A tryptophan on a helix offers a broad aromatic surface at one end of the binding site on this target, a PemK/MazF family toxin from a type II toxin-antitoxin system of Alcaligenaceae. The site also takes in helical arginines, a strand and loops bearing acidic side chains. The binder is a nanobody.

Target sequence: MSGRGSLVTVAFQGDLGKPRPALIIQSDLLAEMQSVIVCPITSDIRDTAFRVTIEPNPANGLQSLSQVMVDKIATLSRSKIGKTIGQLDSERMRAVERTLLWVVGIA

Starting nanobody: EVQLVESGGGVVQPGRSLRLSCAASGFSFRLRYMHWVRQAPGKGLEWIGNIEFIGLANYNPSLKSLVTISRDDSTNTLYLQMNSLRAEDTAIYYCARGLSPPKIRYLRYWGKGTLVTVSS

In silico complex, binder last:
């Protein structure tokens, strides 16, 4: 199973929607739980601070310019997680972490 | 309408410091990544750095020791502090709004620029 920082496919809308990329943000200390905390990823680019822009590269497995939607953080059953696409680099991961603290009202 | 107006440029002697300002209007300044870019005479555009909404700045590694970027969300103002200026810092300095990656191609809105001339 992919851990924190992995990009995975997710069935947010079950069988009725196409799988979407998402970033696992859940602590690896919670790896045995039946749920996983993710931020959805979109290629519908918007100029806003609560999204972290990710350029595609071989390591992350994205095929186009994408954004992590930090304001749409969600908990999902592990049964909704499909394949692992890649891994987000540490600099981009820290940007997501900083953005999350702001989105949830801590920073 | 998005407006970005730089100020603070002028002629300065080598070794001096200078602070540039960029007054922003027409958008939610607090919710945007803001960038500084410069263009030396006869050269291409050079990305200087940006600043995230929480105030964390990111810099071109070649310029990191020379500049500091800050923002004041209460006055919708972006700042560039430049220290120990040299002749090669002579350029037009632009404020820009765009996406978070440090790439000029992602900058959609630009100010008119302010000229800084470092000359003895």

All structures and outcomes here are computed rather than measured, with each mutation's effect inferred from how a predicted interface is rated. Numbering runs sequentially along each chain and follows no antibody scheme.

At the start, the nanobody's CDR1 meets target Asp47, Ala49 and the tryptophan, Trp102. CDR2 lies against the target helix carrying Arg98 and Trp102, while CDR3 reaches from target Ile45 and Asp47 to Glu55, Leu65 and Arg92. Every mutation is in the nanobody, and each design is compared with its parent, the best design so far.

What does Tyr106→Arg do in CDR3, where the tyrosine hydrogen-bonds to target Glu55 and rests against target Leu65? The design is predicted to bind worse, so the parent stays. The arginine cannot be placed with confidence, which leaves no contacts to explain the result. A positive charge near a glutamate is evidently no guarantee of a gain.

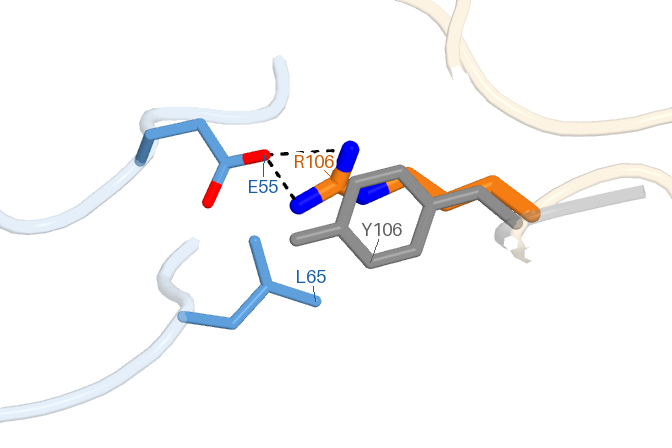
Tyr106→Arg beside target Glu55 and Leu65, with the old side chain gray, the new one orange and target residues blue. Throughout, dashed lines are the polar contacts of just the one model drawn; a bond that most other predictions lack is treated as absent in the text.

How does Tyr106→Val fare at the same contact with target Glu55 and Leu65? It too gives a poorer predicted binder and is dropped. The valine's placement is uncertain, but both results suggest that tyrosine suits this spot by pairing a ring for the leucine with a hydroxyl for the glutamate.

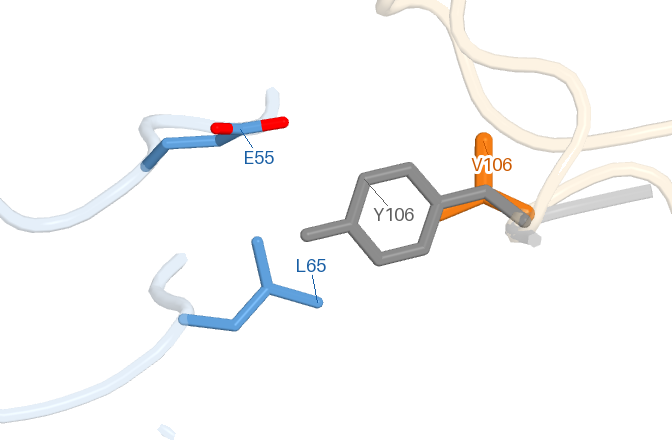
Tyr106→Val beside target Glu55 and Leu65.

What follows from Phe53→Pro in CDR2, where the phenylalanine touches target Ala49, Thr99 and Trp102? This design is a better predicted binder and becomes the parent. Proline keeps the contacts with target Ala49 and Trp102 and gives up Thr99. The contacts alone do not explain the gain, though the compact ring may fit more easily or stiffen the loop in a useful shape.

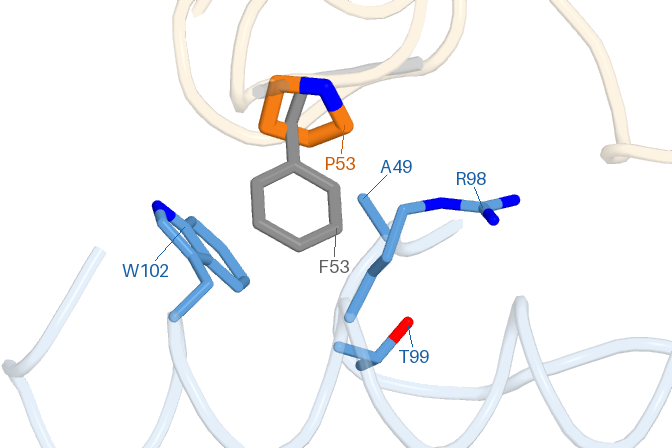
Phe53→Pro with target Ala49, Arg98, Thr99 and Trp102.

In CDR1, what is the effect of Arg32→Tyr, given that the arginine lies against target Asp47 and hydrogen-bonds to its backbone? The design is predicted to bind better, and the mutation is carried forward. Tyrosine loses the hydrogen bond but covers both Asp47 and Thr48 of the target. A flat ring probably matches this stretch of loop better than a flexible, charged chain.

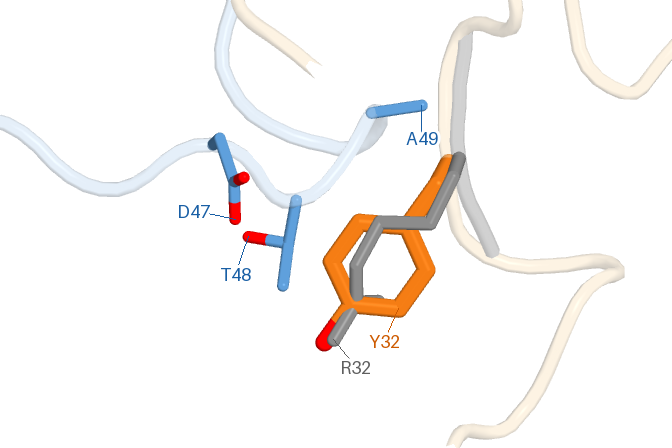
Arg32→Tyr against target Asp47, Thr48 and Ala49.

What happens with Pro101→Leu, at a CDR3 position touching target Thr53 and Glu55? The result is a better predicted binder and the new parent. Leucine keeps both contacts and also reaches target Arg92, while the neighboring nanobody Ser100 gains a hydrogen bond to the backbone of target Thr53. The longer side chain and a less constrained backbone may both contribute.

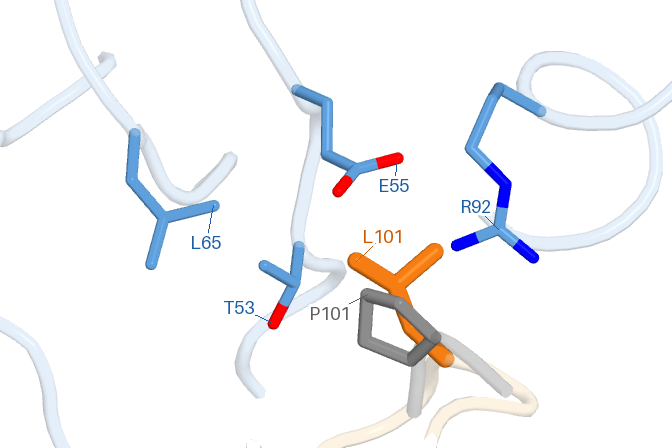
Pro101→Leu among target Thr53, Glu55, Leu65 and Arg92.

Does Tyr32→Phe, which removes the hydroxyl from the ring lying on target Asp47 and Thr48, change anything? Predicted binding is about the same, and the parent keeps its tyrosine. Phenylalanine touches the same residues, suggesting that the ring matters more than the hydroxyl.

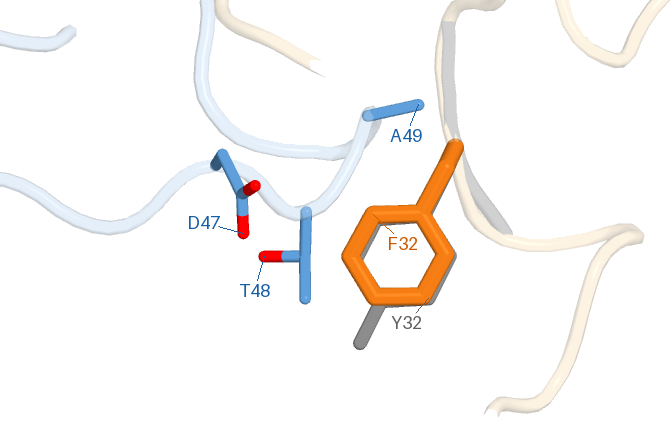
Tyr32→Phe against target Asp47, Thr48 and Ala49.

What comes of Arg105→Gly in CDR3, where the arginine forms a salt bridge with target Glu55? The design is predicted to bind about as well as the parent, which is retained. Glycine makes no consistent contact with the target. The bridge may be dispensable because nanobody Lys103 and Tyr106 also engage that glutamate.

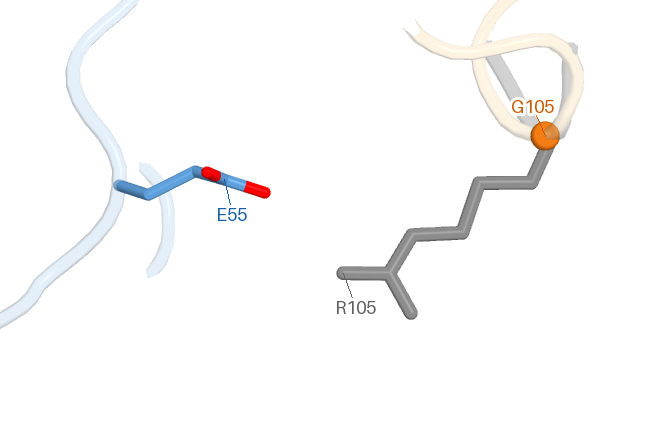
Arg105→Gly near target Glu55.

How does Tyr32→Asp compare with a parent whose ring covers target Asp47 and Thr48? It is a far poorer predicted binder and is set aside. The aspartate only grazes target Ala49. Nanobody Arg97 loses its salt bridge with target Asp47 as nanobody Arg108 gains one, and nanobody Ser100 adds a hydrogen bond to the backbone of target Arg51. Lost ring contact and repulsion between neighboring acids are the likely causes.

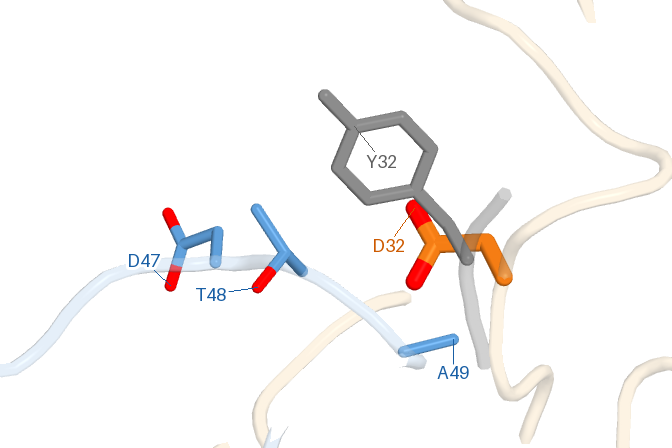
Tyr32→Asp near target Asp47, Thr48 and Ala49.

What about Tyr32→Trp, which enlarges the ring resting on target Asp47 and Thr48? This design is predicted to bind far worse, so tyrosine stays. Tryptophan touches both residues and target Ala49 as well. However, nanobody Leu31 loses its backbone-to-backbone hydrogen bond with that alanine, and nanobody Tyr33 and Pro53 lose contact with it too. The bulkier ring seems to push its neighbors off the loop.

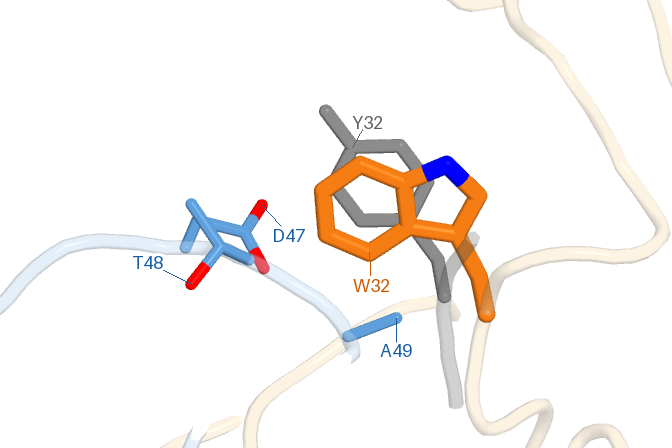
Tyr32→Trp against target Asp47, Thr48 and Ala49.

What do Tyr32→Arg and Ser100→Tyr do together, replacing the ring on target Asp47 and Thr48 and a serine hydrogen-bonded to target Thr53? They make a poorer predicted binder, and neither is kept. Arg32 again touches target Asp47 and bonds to its backbone, while Tyr100 trades the serine's hydrogen bonds for contact with target Val52, Arg92 and Ala95. Nanobody Tyr33 gains hydrogen bonds to the target backbone at Ala49 and Arg51, and nanobody Leu99 leaves target Asp47. Arginine has already ranked below tyrosine at position 32, so Tyr100's own effect is unclear.

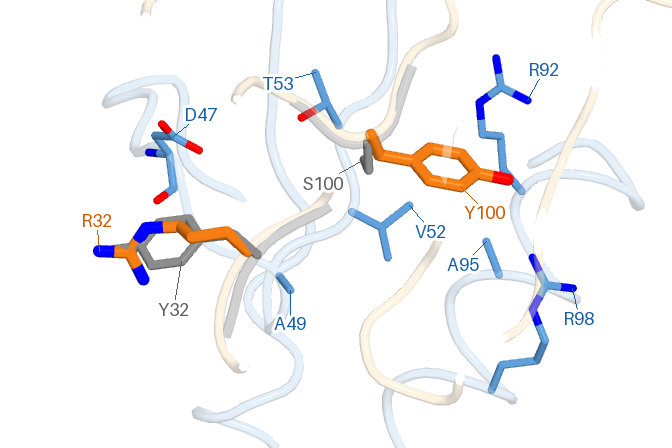
Ser100→Tyr and Tyr32→Arg with target Asp47, Val52, Thr53, Arg92 and Ala95.

Where does Tyr32→Leu stand, with a branched hydrocarbon replacing the ring on target Asp47 and Thr48? It is predicted to bind worse, and the parent is unchanged. Leucine touches target Asp47 but misses Thr48, so hydrophobicity without a broad, flat face appears insufficient.

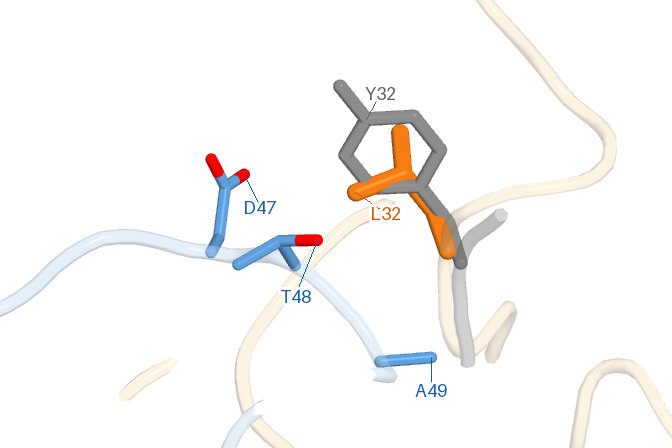
Tyr32→Leu near target Asp47, Thr48 and Ala49.

What results from pairing Tyr33→Val in CDR1 with Leu56→Phe in CDR2, where the old residues touch target Ala49 and Arg98 respectively? The design is a better predicted binder, and both mutations pass into the parent. Each new residue keeps its predecessor's partner. Valine may fit more neatly beside the alanine, and an aromatic ring can lie favorably along an arginine, but neither mutation can be credited alone.

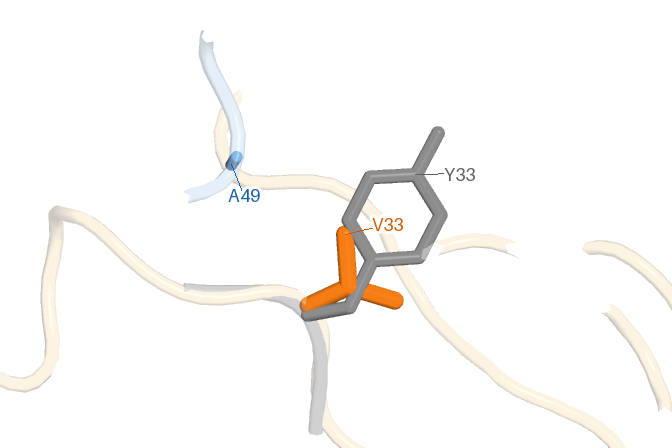
Tyr33→Val beside target Ala49.

In this new parent, what does Tyr32→Phe do at the contact with target Asp47 and Thr48? The two designs are comparable predicted binders, and tyrosine is retained. Phenylalanine holds the same contacts, again suggesting that the hydroxyl is optional. Nanobody Ser100 and Leu101 lose their contacts with target Arg92 at no evident cost.

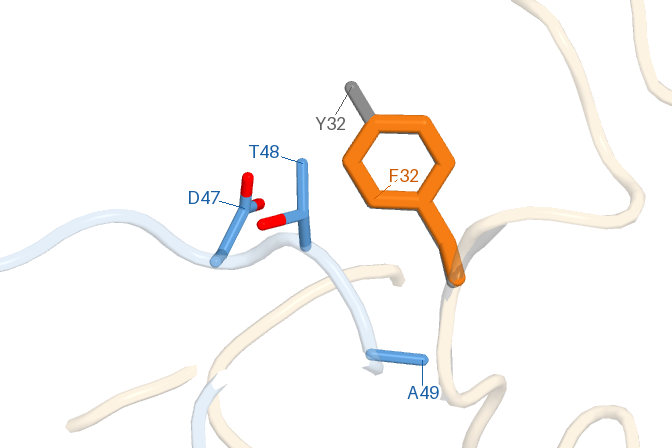
Tyr32→Phe with target Asp47, Thr48 and Ala49.

How do Phe56→Leu and Arg97→Gly fare, replacing the ring on target Arg98 and a CDR3 arginine salt-bridged to target Asp47? The pair is predicted to bind far worse and is discarded. Leu56 still touches target Arg98, but Gly97 has no lasting contact, and nanobody Arg108 takes up the bridge. Nanobody Ile54 parts from target Ala107, and nanobody Ser100 loses its hydrogen bonds to target Thr53 and Arg92. Removing the arginine may unsettle CDR3, although the two mutations' effects cannot be separated.

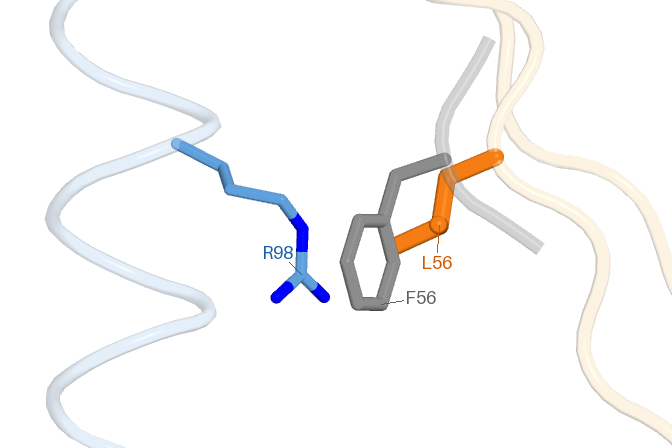
Phe56→Leu beside target Arg98.

What is the effect of Arg30→Asn in CDR1, where the arginine just brushes target Trp102? Predicted binding is essentially unchanged, and the parent stays. Asparagine makes equally slight contact, as suits a position at the rim of the interface. Nanobody Leu101 and Tyr106 no longer press against target Arg92 and Glu55 respectively, apparently without penalty.

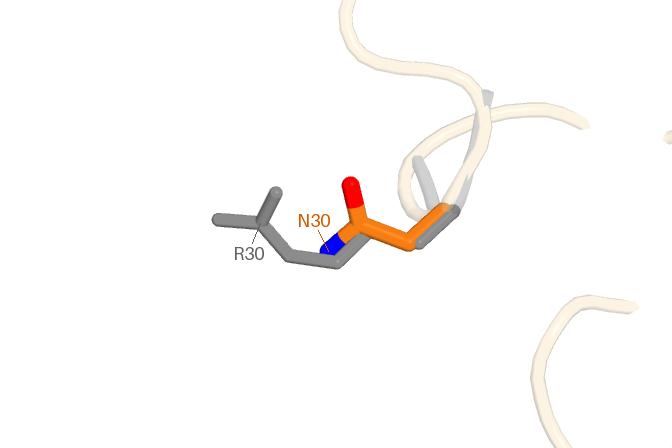
Arg30→Asn, with no target residue close enough to be drawn.

What does Phe56→Tyr bring to the ring that rests on target Arg98? The design is predicted to bind about equally well and is not carried forward. Tyrosine lies on the same arginine, so the added hydroxyl seems neither to help nor to interfere.

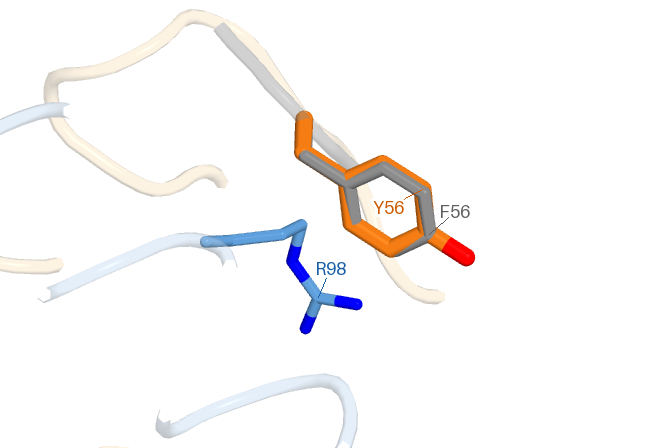
Phe56→Tyr beside target Arg98.

How does Tyr32→Thr perform, putting a small polar residue where the ring covers target Asp47 and Thr48? A poorer predicted binder results, and the parent stands. Threonine only skims target Asp47 and Ala49, although nanobody Arg97 gains closer contact with that aspartate. The side chain is probably too short to replace the ring.

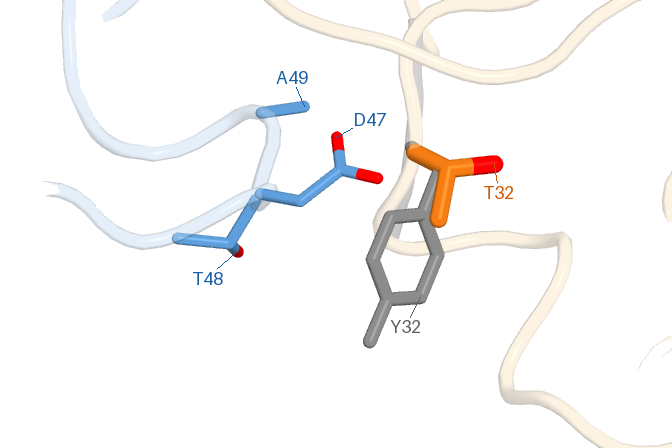
Tyr32→Thr near target Asp47, Thr48 and Ala49.

With valine now next door, what does Tyr32→Trp do at the contact with target Asp47 and Thr48? It is again a far poorer predicted binder and is dropped. Tryptophan keeps both contacts, but nanobody Leu31 loses its backbone hydrogen bond with target Ala49, nanobody Val33 leaves that alanine, and nanobody Ile54 leaves target Trp102. A smaller neighbor apparently does not make room for the larger ring.

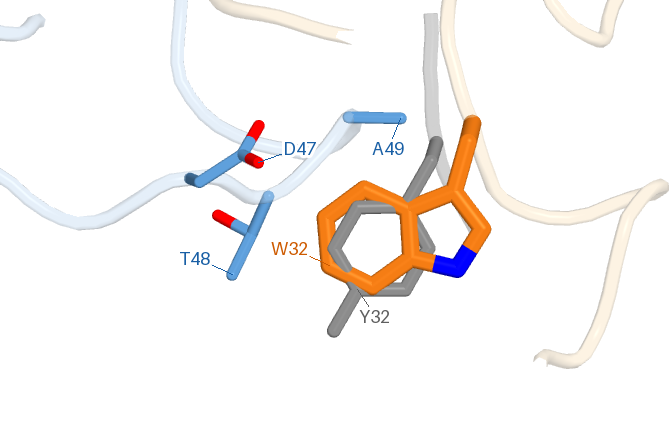
Tyr32→Trp with target Asp47, Thr48 and Ala49.

What happens when Arg105→Ser replaces the arginine bridged to target Glu55? The design is predicted to bind much like the parent, which is kept. Serine finds no stable partner on the target, and the backbone of nanobody Ser100 loses its hydrogen bond to target Arg92. As with glycine, the result suggests that this salt bridge adds little.

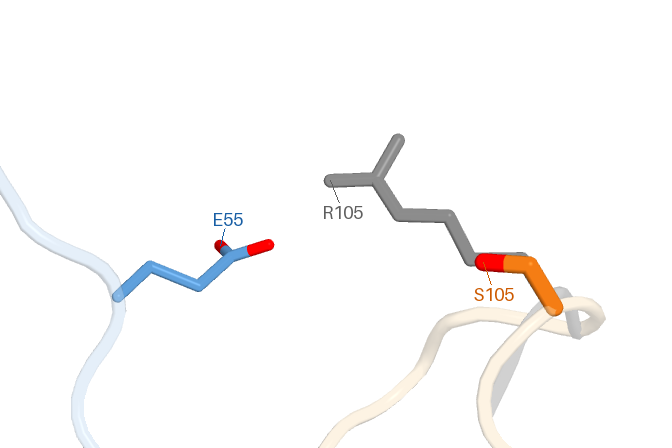
Arg105→Ser near target Glu55.

The best design overall carries Arg32→Tyr, Tyr33→Val, Phe53→Pro, Leu56→Phe and Pro101→Leu. It is predicted to bind far better than the start, and its interface is modelled with confidence.

Final nanobody: EVQLVESGGGVVQPGRSLRLSCAASGFSFRLYVMHWVRQAPGKGLEWIGNIEPIGFANYNPSLKSLVTISRDDSTNTLYLQMNSLRAEDTAIYYCARGLSLPKIRYLRYWGKGTLVTVSS

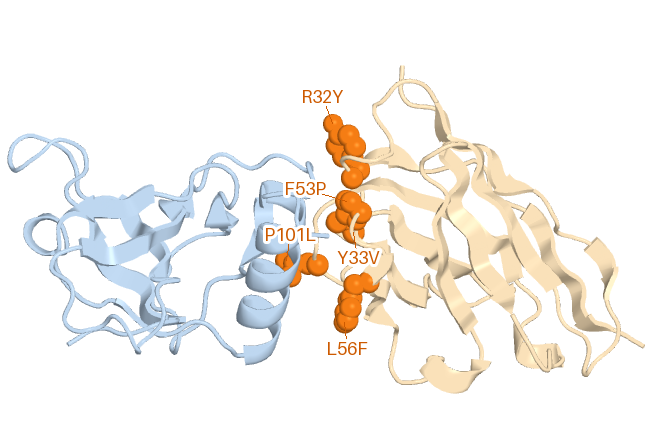
The final complex, with the target pale blue, the nanobody pale orange and the side chains that differ from the start as orange spheres.

In CDR1, the predictions favor a single aromatic ring, tyrosine or phenylalanine, at position 32 to cover target Asp47 and Thr48 while leaving nanobody Leu31 bonded to the backbone of target Ala49. Toward the helix, they favor proline over phenylalanine at nanobody position 53, against target Trp102. They also favor nanobody Val33 combined with phenylalanine or tyrosine at 56, whose ring meets target Arg98 alongside a salt bridge from nanobody Glu52.

In CDR3, the favored residues are leucine at 101, spanning target Thr53, Glu55 and Arg92, and tyrosine at 106, against target Glu55 and Leu65. Nanobody Arg97 and Ser100 seem worth keeping for their polar contacts, though each is changed only alongside another mutation. Nanobody positions 30 and 105 tolerate the replacements tried. The predictions disfavor arginine or valine at nanobody position 106, and arginine, leucine or threonine at position 32, where an acidic aspartate or a bulky tryptophan is costlier still.